Researcher: The target is the nucleoid-associated protein HMPREF9439_00245 from Pseudomonadota.

Its sequence: MKGFGGMGQMGQMMKQAQMMQMNIQKAQKELETIEVTGEAGNGMVKVTMTCKNVCRRVMIDDSLVGADADREMLEDLLLTAINDASKKVEAETNAKISKATGGMKLPF

The starting design, a 94-residue minibinder: SRERFRRKLNKVADLMVNAKDEAELDRIAREGAEEAKRDYEEAERAGDEEGAALAAKLVLLTIASAAIVRLALFDGPGTREMRRRQQREFRRRQ

Folding the sequences together gives this model.
Amino acid sequence: MKGFGGMGQMGQMMKQAQMMQMNIQKAQKELETIEVTGEAGNGMVKVTMTCKNVCRRVMIDDSLVGADADREMLEDLLLTAINDASKKVEAETNAKISKATGGMKLPF
Amino acid sequence: SRERFRRKLNKVADLMVNAKDEAELDRIAREGAEEAKRDYEEAERAGDEEGAALAAKLVLLTIASAAIVRLALFDGPGTREMRRRQQREFRRRQ
Repeated sequence: MKGFGGMGQMGQMMKQAQMMQMNIQKAQKELETIEVTGEAGNGMVKVTMTCKNVCRRVMIDDSLVGADADREMLEDLLLTAINDASKKVEAETNAKISKATGGMKLPF
Repeated sequence: SRERFRRKLNKVADLMVNAKDEAELDRIAREGAEEAKRDYEEAERAGDEEGAALAAKLVLLTIASAAIVRLALFDGPGTREMRRRQQREFRRRQ
């Protein structure tokens, strides 16, 4: 009742754990540079973030700034764009983690 | 037994999500994996095939869980800043 190739059940699990640790480390590095863009107001406000939540760019349409601009509308659009970016970060992160773990069920 | 396995896994997971820093997380993971390795050796000596399989799985799940907790709680500018803010507020209230 020995394991595959003489490694045993523990040896196979340790090898799988080491490979998964490497895959998660690789995913962490990739997430540092993967960018998502959250939007609001049909693209009038755009927020670009890395998947490690570093904000790289904010774009605000010219119609939203100036003497006649509506501050409350701009603030609402910014909130929406930031939350949209946050949702996209979460989705990309979950996809990378799922790939790195092979879909393994964890206690979380 | 399966109940013992589930209890040990849940205990280690609870300790991990409450770890204060990466060093404590690493200690919890190392100690949990070492305990599971001892369980594996004990089960193999006893001819307990199910117990050995569960112990080996516990080693894998302990290591995988620690890697995920590190990513979720400690590896990210926003995550680290949030924990620093919480620590500053906790100390201020002491």

What is the site like?

Modeller: It combines target helices, including a stretch rich in methionine and glutamine, with loops and a largely hydrophobic C-terminal tail. The binder meets it mainly through helix 3. All structures and binding outcomes here are computational estimates, with nothing measured. Each round makes one edit to the parent, the best binder so far.

Researcher: What does Ala64 to Val do in helix 3?

Modeller: The design is predicted to bind far better and becomes the parent. Both side chains touch target Met20, and valine's extra carbons probably fill that space more fully. Binder Leu60 loses its own contact with that methionine, while binder Leu71 gains a backbone hydrogen bond to target Lys52.

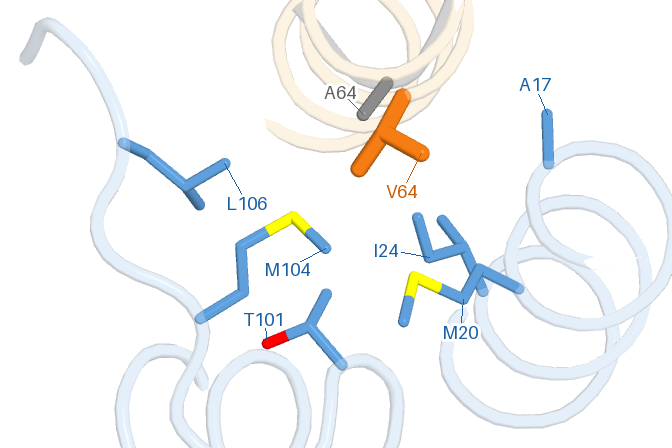
Ala64 to Val, with the old side chain gray, the new one orange, and target residues including Ala17, Met20 and Met104 blue. Here and below, any dashes link polar atoms that lie close in one sampled model; only those that persist from model to model count as bonds in the text.

Researcher: And Val59 to Lys, in the same helix?

Modeller: That variant is predicted to bind far worse. Valine rests against target Met10, whereas lysine leaves no reliable model of the complex. A charge is probably unwelcome beside this hydrophobic side chain.

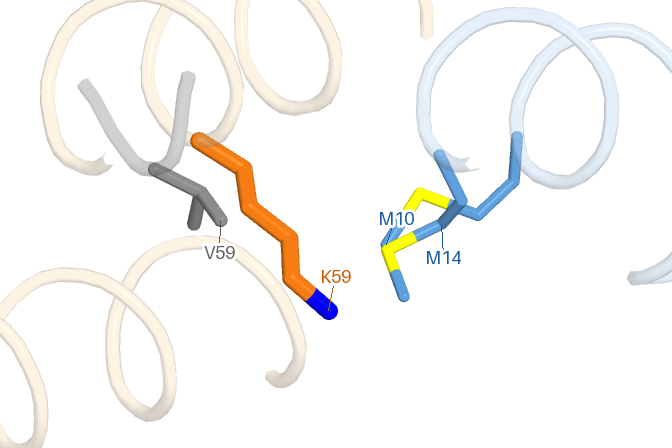
Val59 to Lys, beside target Met10 and Met14.

Researcher: What about its neighbour, Leu60 to His?

Modeller: Predicted binding is much worse. Histidine touches the same target residues as leucine: Met13, Gln16, Ala17 and Met104. Its flat, polar ring may suit this mostly nonpolar patch poorly. The backbone hydrogen bond from binder Leu71 also disappears.

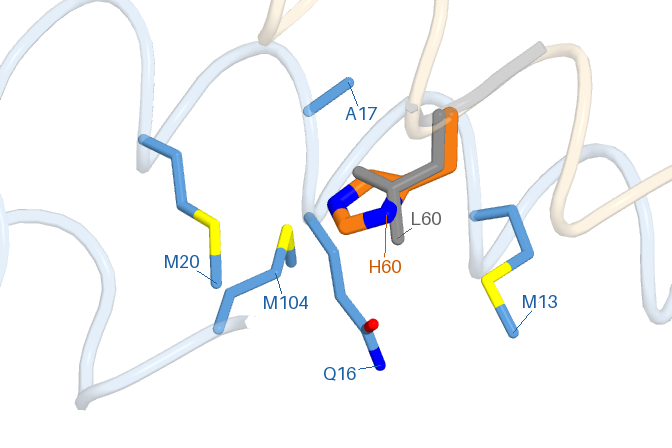
Leu60 to His, among target Met13, Gln16, Ala17 and Met104.

Researcher: Further along helix 3, how does Leu71 to Met fare?

Modeller: It is predicted to bind about as well as the parent, so leucine stays. Methionine keeps the contact with target Gln28 and the backbone hydrogen bond, and also reaches target Ile24 and Ile97. Touching more residues brings no clear benefit here.

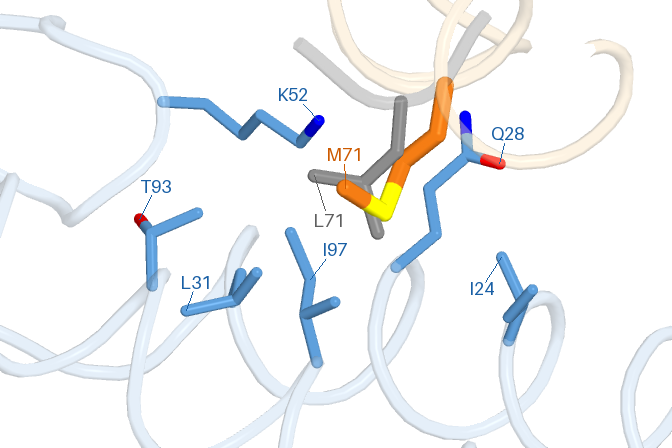
Leu71 to Met, with target Ile24, Gln28, Lys52 and Ile97.

Researcher: What happens with Ile63 to Trp?

Modeller: The design is predicted to bind far worse. Isoleucine, midway along helix 3, fits against target Met14, Ala17 and Gln21. With tryptophan the binder cannot be placed with confidence, possibly because the ring is too bulky.

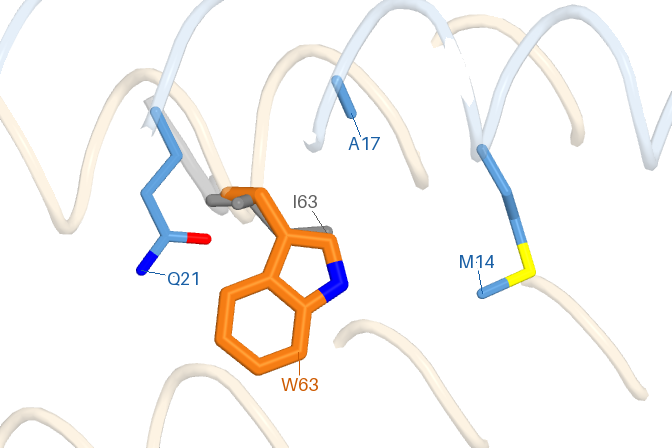
Ile63 to Trp, beside target Met14, Ala17 and Gln21.

Researcher: And Glu49 to Tyr, early in helix 3?

Modeller: This one is predicted to bind worse. Neither side chain keeps a consistent contact with the target, so the contacts do not explain the decline.

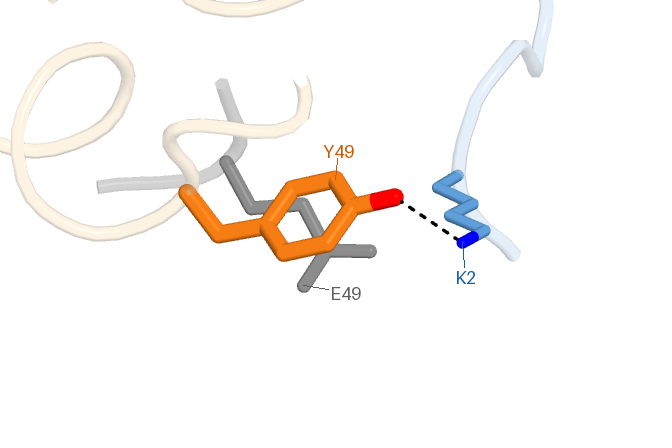
Glu49 to Tyr, with target Lys2.

Researcher: How about Ile68 to Gln, also in helix 3?

Modeller: Binding is expected to be far worse. In the parent, isoleucine bridges the target's helical Ile24 and Ile97 and its tail residues Leu106 and Phe108. Glutamine yields no dependable bound structure, suggesting that this hydrophobic cluster tolerates a polar amide poorly.

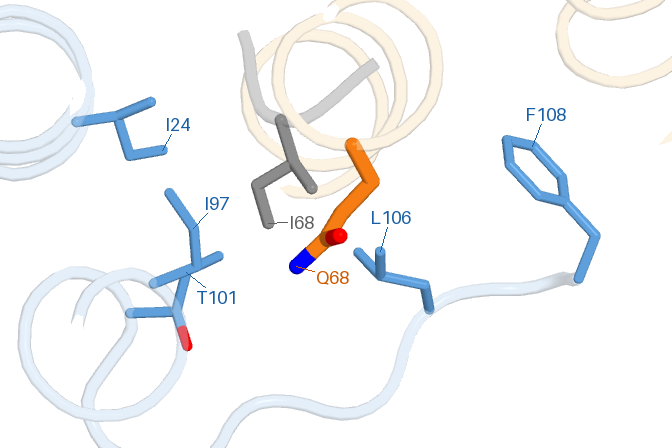
Ile68 to Gln, among target Ile24, Ile97, Leu106 and Phe108.

Researcher: In helix 2, what does Glu44 to Leu do?

Modeller: Predicted binding is essentially unchanged, and the edit is dropped. Glutamate only grazes target Lys2, and leucine finds no lasting partner, so the position appears peripheral.

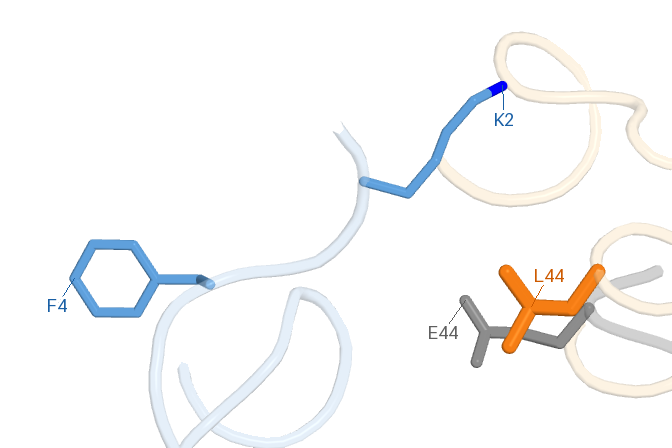
Glu44 to Leu, with target Lys2 and Phe4.

Researcher: What about Leu60 to Ile?

Modeller: It is predicted to bind far worse. Isoleucine retains target Met13, Ala17 and Met104 but loses Gln16, and binder Tyr40 parts from target Gln9. Since both isomers are hydrophobic, leucine's shape seems to matter, which also fits the histidine round.

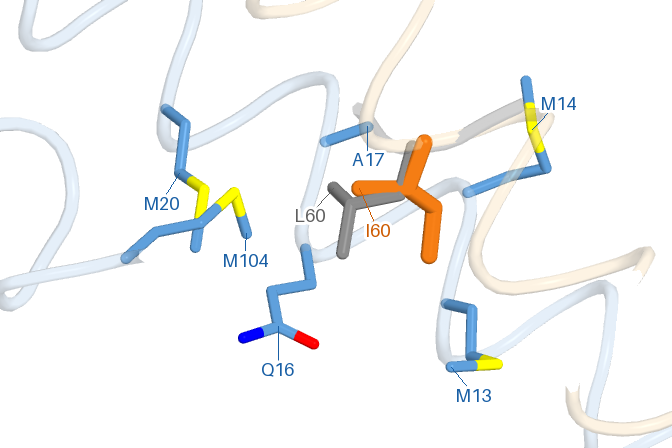
Leu60 to Ile, among target Met13, Gln16, Ala17 and Met104.

Researcher: And Thr62 to Ile?

Modeller: The design is predicted to bind much like the parent, which keeps threonine. Although this position lies in helix 3, neither residue steadily touches the target, so the added hydrophobic surface has no evident partner there.

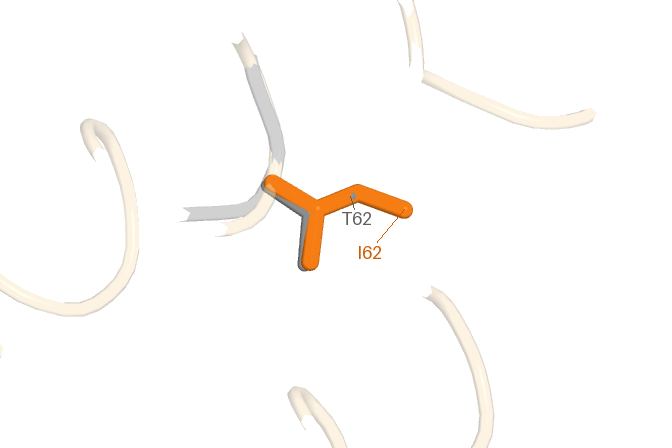
Thr62 to Ile, with no target residue close enough to be drawn.

Researcher: Over in helix 1, how does Leu9 to Phe compare?

Modeller: The prediction is for worse binding. Both residues lie against target Pro107, but with phenylalanine binder Ala13 loses its contact with that proline. The larger ring may disturb the tail's fit, outweighing a new backbone hydrogen bond from binder Asp75 to target Lys52.

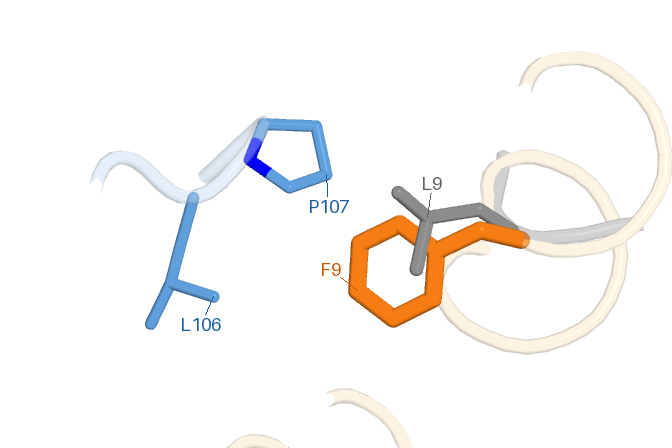
Leu9 to Phe, beside target Leu106 and Pro107.

Researcher: What comes of Ala53 to Lys, in helix 3?

Modeller: Modelled binding stays about level, so alanine remains. The longer lysine settles against target Gln9, which alanine only brushes, but that contact seems to add little.

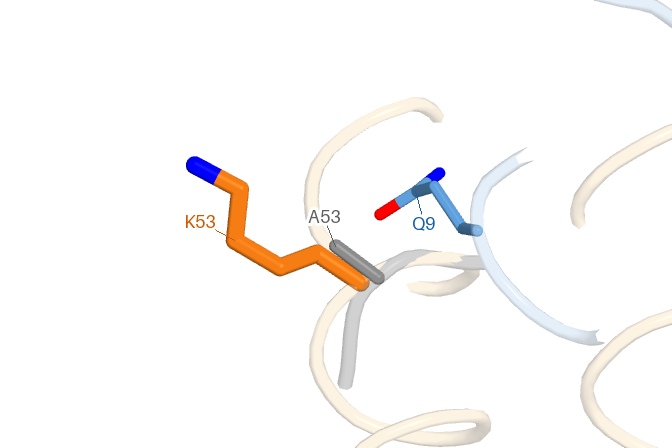
Ala53 to Lys, beside target Gln9.

Researcher: And Asp75 to Leu, at that helix's far end?

Modeller: This design is predicted to bind far better, and the parent now carries Val64 and Leu75. Aspartate only skims target Lys52, while leucine lightly touches target Leu31, Cys51, Lys52 and Thr93. Binder Val64, Leu71 and Phe74 gain contacts with target Ala17, Ile97 and Gln28 respectively, although Leu71 loses its backbone hydrogen bond. Replacing the charge with a nonpolar side chain may let the whole helix sit more snugly.

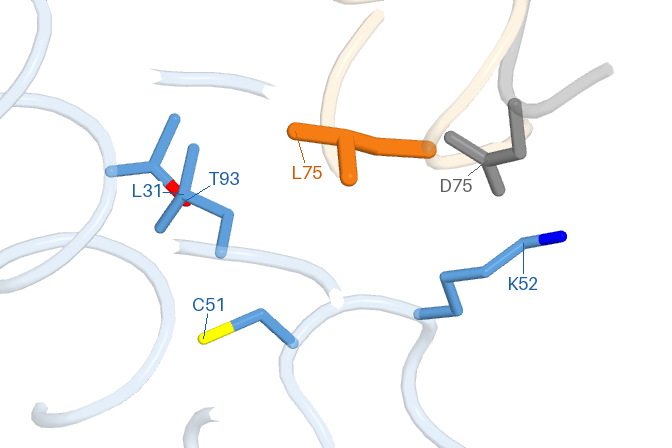
Asp75 to Leu, with target Leu31, Cys51, Lys52 and Thr93.

Researcher: What does Lys57 to Tyr do on that parent?

Modeller: It is predicted to bind about the same and is not kept. From helix 3, lysine grazes target Met13. Tyrosine extends to target Met104 and Lys105 too, but all its contacts remain glancing.

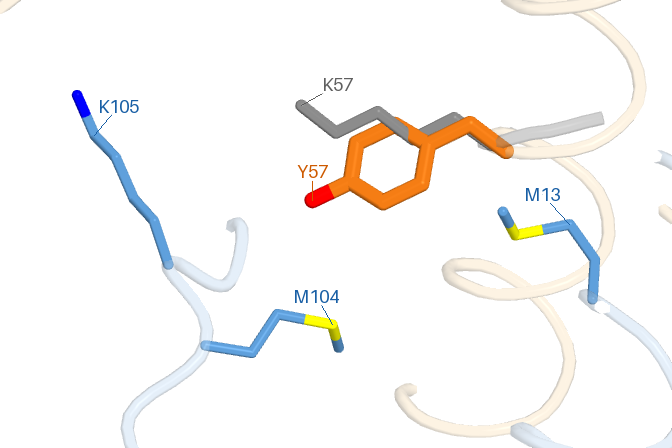
Lys57 to Tyr, with target Met13, Met104 and Lys105.

Researcher: How about Leu75 to Pro?

Modeller: Much worse binding is predicted. Proline only brushes target Gln28 and Lys52, and the binder shifts. Its Phe74 leaves target Gln28 and Glu32, and its Val64 leaves target Ala17, while hydrogen bonds form to target Lys52. Proline lacks a backbone amide hydrogen and may distort the helix end, undoing the packing seen with leucine.

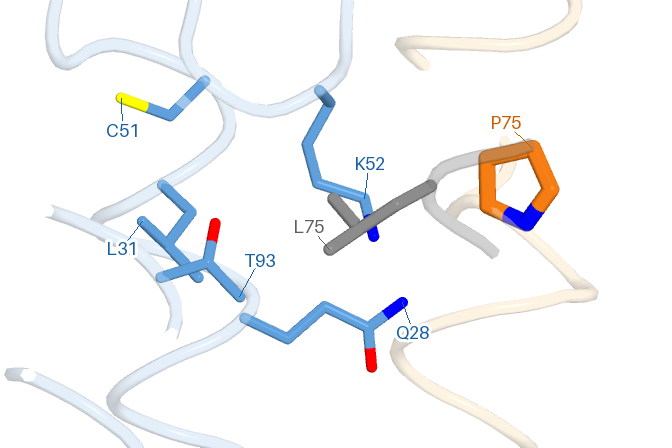
Leu75 to Pro, with target Gln28, Leu31 and Lys52.

Researcher: In helix 4, what about Phe90 to Trp?

Modeller: The two designs are predicted to bind similarly, so phenylalanine stays. Either ring covers target Leu106 and Pro107, and tryptophan's added contact with target Lys105 brings no apparent advantage.

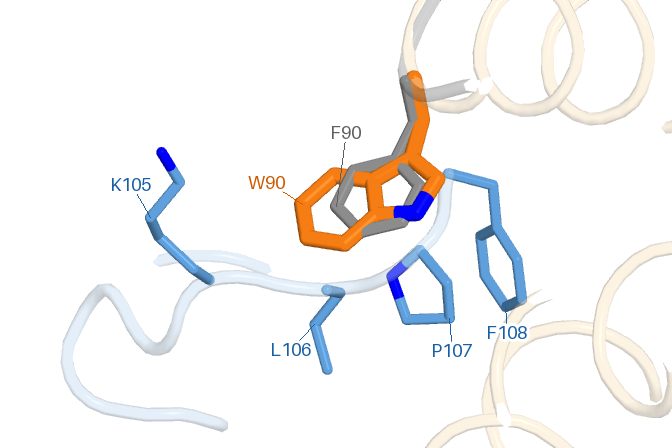
Phe90 to Trp, beside target Lys105, Leu106 and Pro107.

Researcher: And Met82 to Tyr, in the same helix?

Modeller: Predicted binding hardly moves, and the parent stands. Tyrosine keeps methionine's contacts with target Glu90 and Asn94 but gives up Thr93, which binder Leu75 picks up. Binder Gln86 loses its hydrogen bond to target Asn94. The gains and losses may cancel.

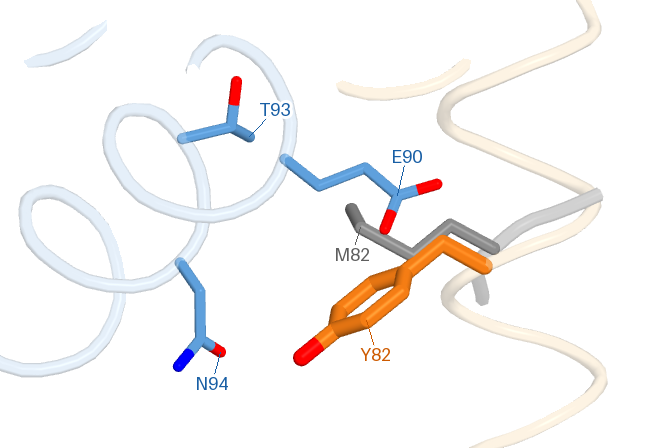
Met82 to Tyr, beside target Glu90, Thr93 and Asn94.

Researcher: What happens next door, with Arg83 to Leu?

Modeller: The design is predicted to bind better, and the edit is kept. Arginine lies against target Phe108 and hydrogen-bonds to its backbone and to target Asn94. Leucine keeps only the nonpolar contact, while binder Val64 gains target Met104. Those hydrogen bonds may not have repaid the cost of partly burying a charge.

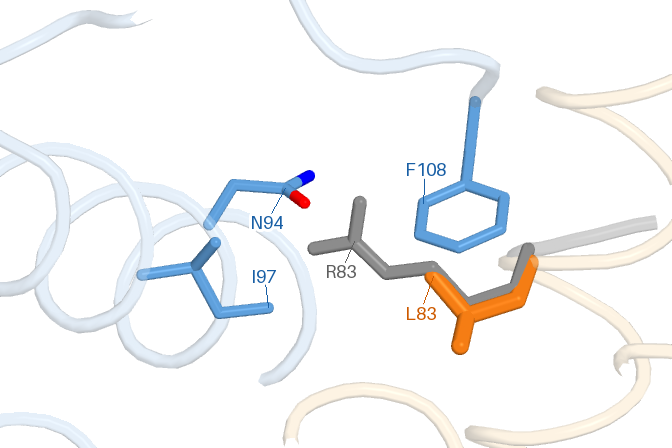
Arg83 to Leu, with target Asn94, Ile97 and Phe108.

Researcher: Back in helix 3, how does Leu60 to Glu fare?

Modeller: It is predicted to bind far worse. Glutamate holds target Met13 and Ala17 but loses Gln16 and Met104. The binder moves, with its Leu9 and Ala13 sliding from target Pro107 to Phe108 and its Val17 losing that phenylalanine. As with histidine and isoleucine, the likely cause is a patch that needs both leucine's shape and its nonpolar character.

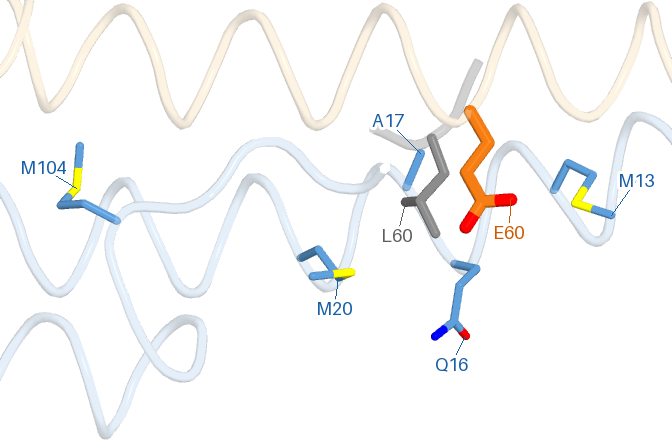
Leu60 to Glu, among target Met13, Gln16, Ala17 and Met104.

Researcher: Which design comes out best overall?

Modeller: The one combining Ala64 to Val, Asp75 to Leu and Arg83 to Leu. It is predicted to bind far better than the start, with a confidently modelled interface.

Its sequence: SRERFRRKLNKVADLMVNAKDEAELDRIAREGAEEAKRDYEEAERAGDEEGAALAAKLVLLTIVSAAIVRLALFLGPGTREMLRRQQREFRRRQ

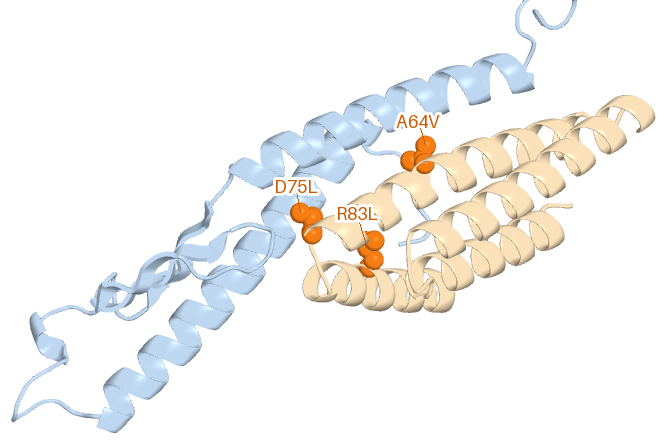
The final complex, with the target pale blue, the binder pale orange and the side chains that differ from the start as orange spheres.

Researcher: So what does this target want from a binder?

Modeller: The predictions favor a closely fitted hydrophobic face on binder helix 3. Val59, Leu60, Ile63 and Val64 meet the target's methionine-rich stretch, Ile68 joins its helices to its tail, and leucine or methionine at 71 and leucine at 75 extend the face. The target's tail is held by binder Leu9, Ala13 and Val17 from helix 1, and by Leu83 and an aromatic residue at 90 from helix 4. Binder Arg85 adds a salt bridge to target Glu90, and binder Gln86 a hydrogen bond to target Asn94, though no edit isolates their value.

The predictions disfavor lysine at binder position 59, polar or charged residues at 60, glutamine at 68, bulky rings at 9 and 63, and proline at 75. Even isoleucine is a poor substitute for Leu60. Extra contacts at the rim make little predicted difference, so the priority is nonpolar side chains of suitable size and shape on the main contact face.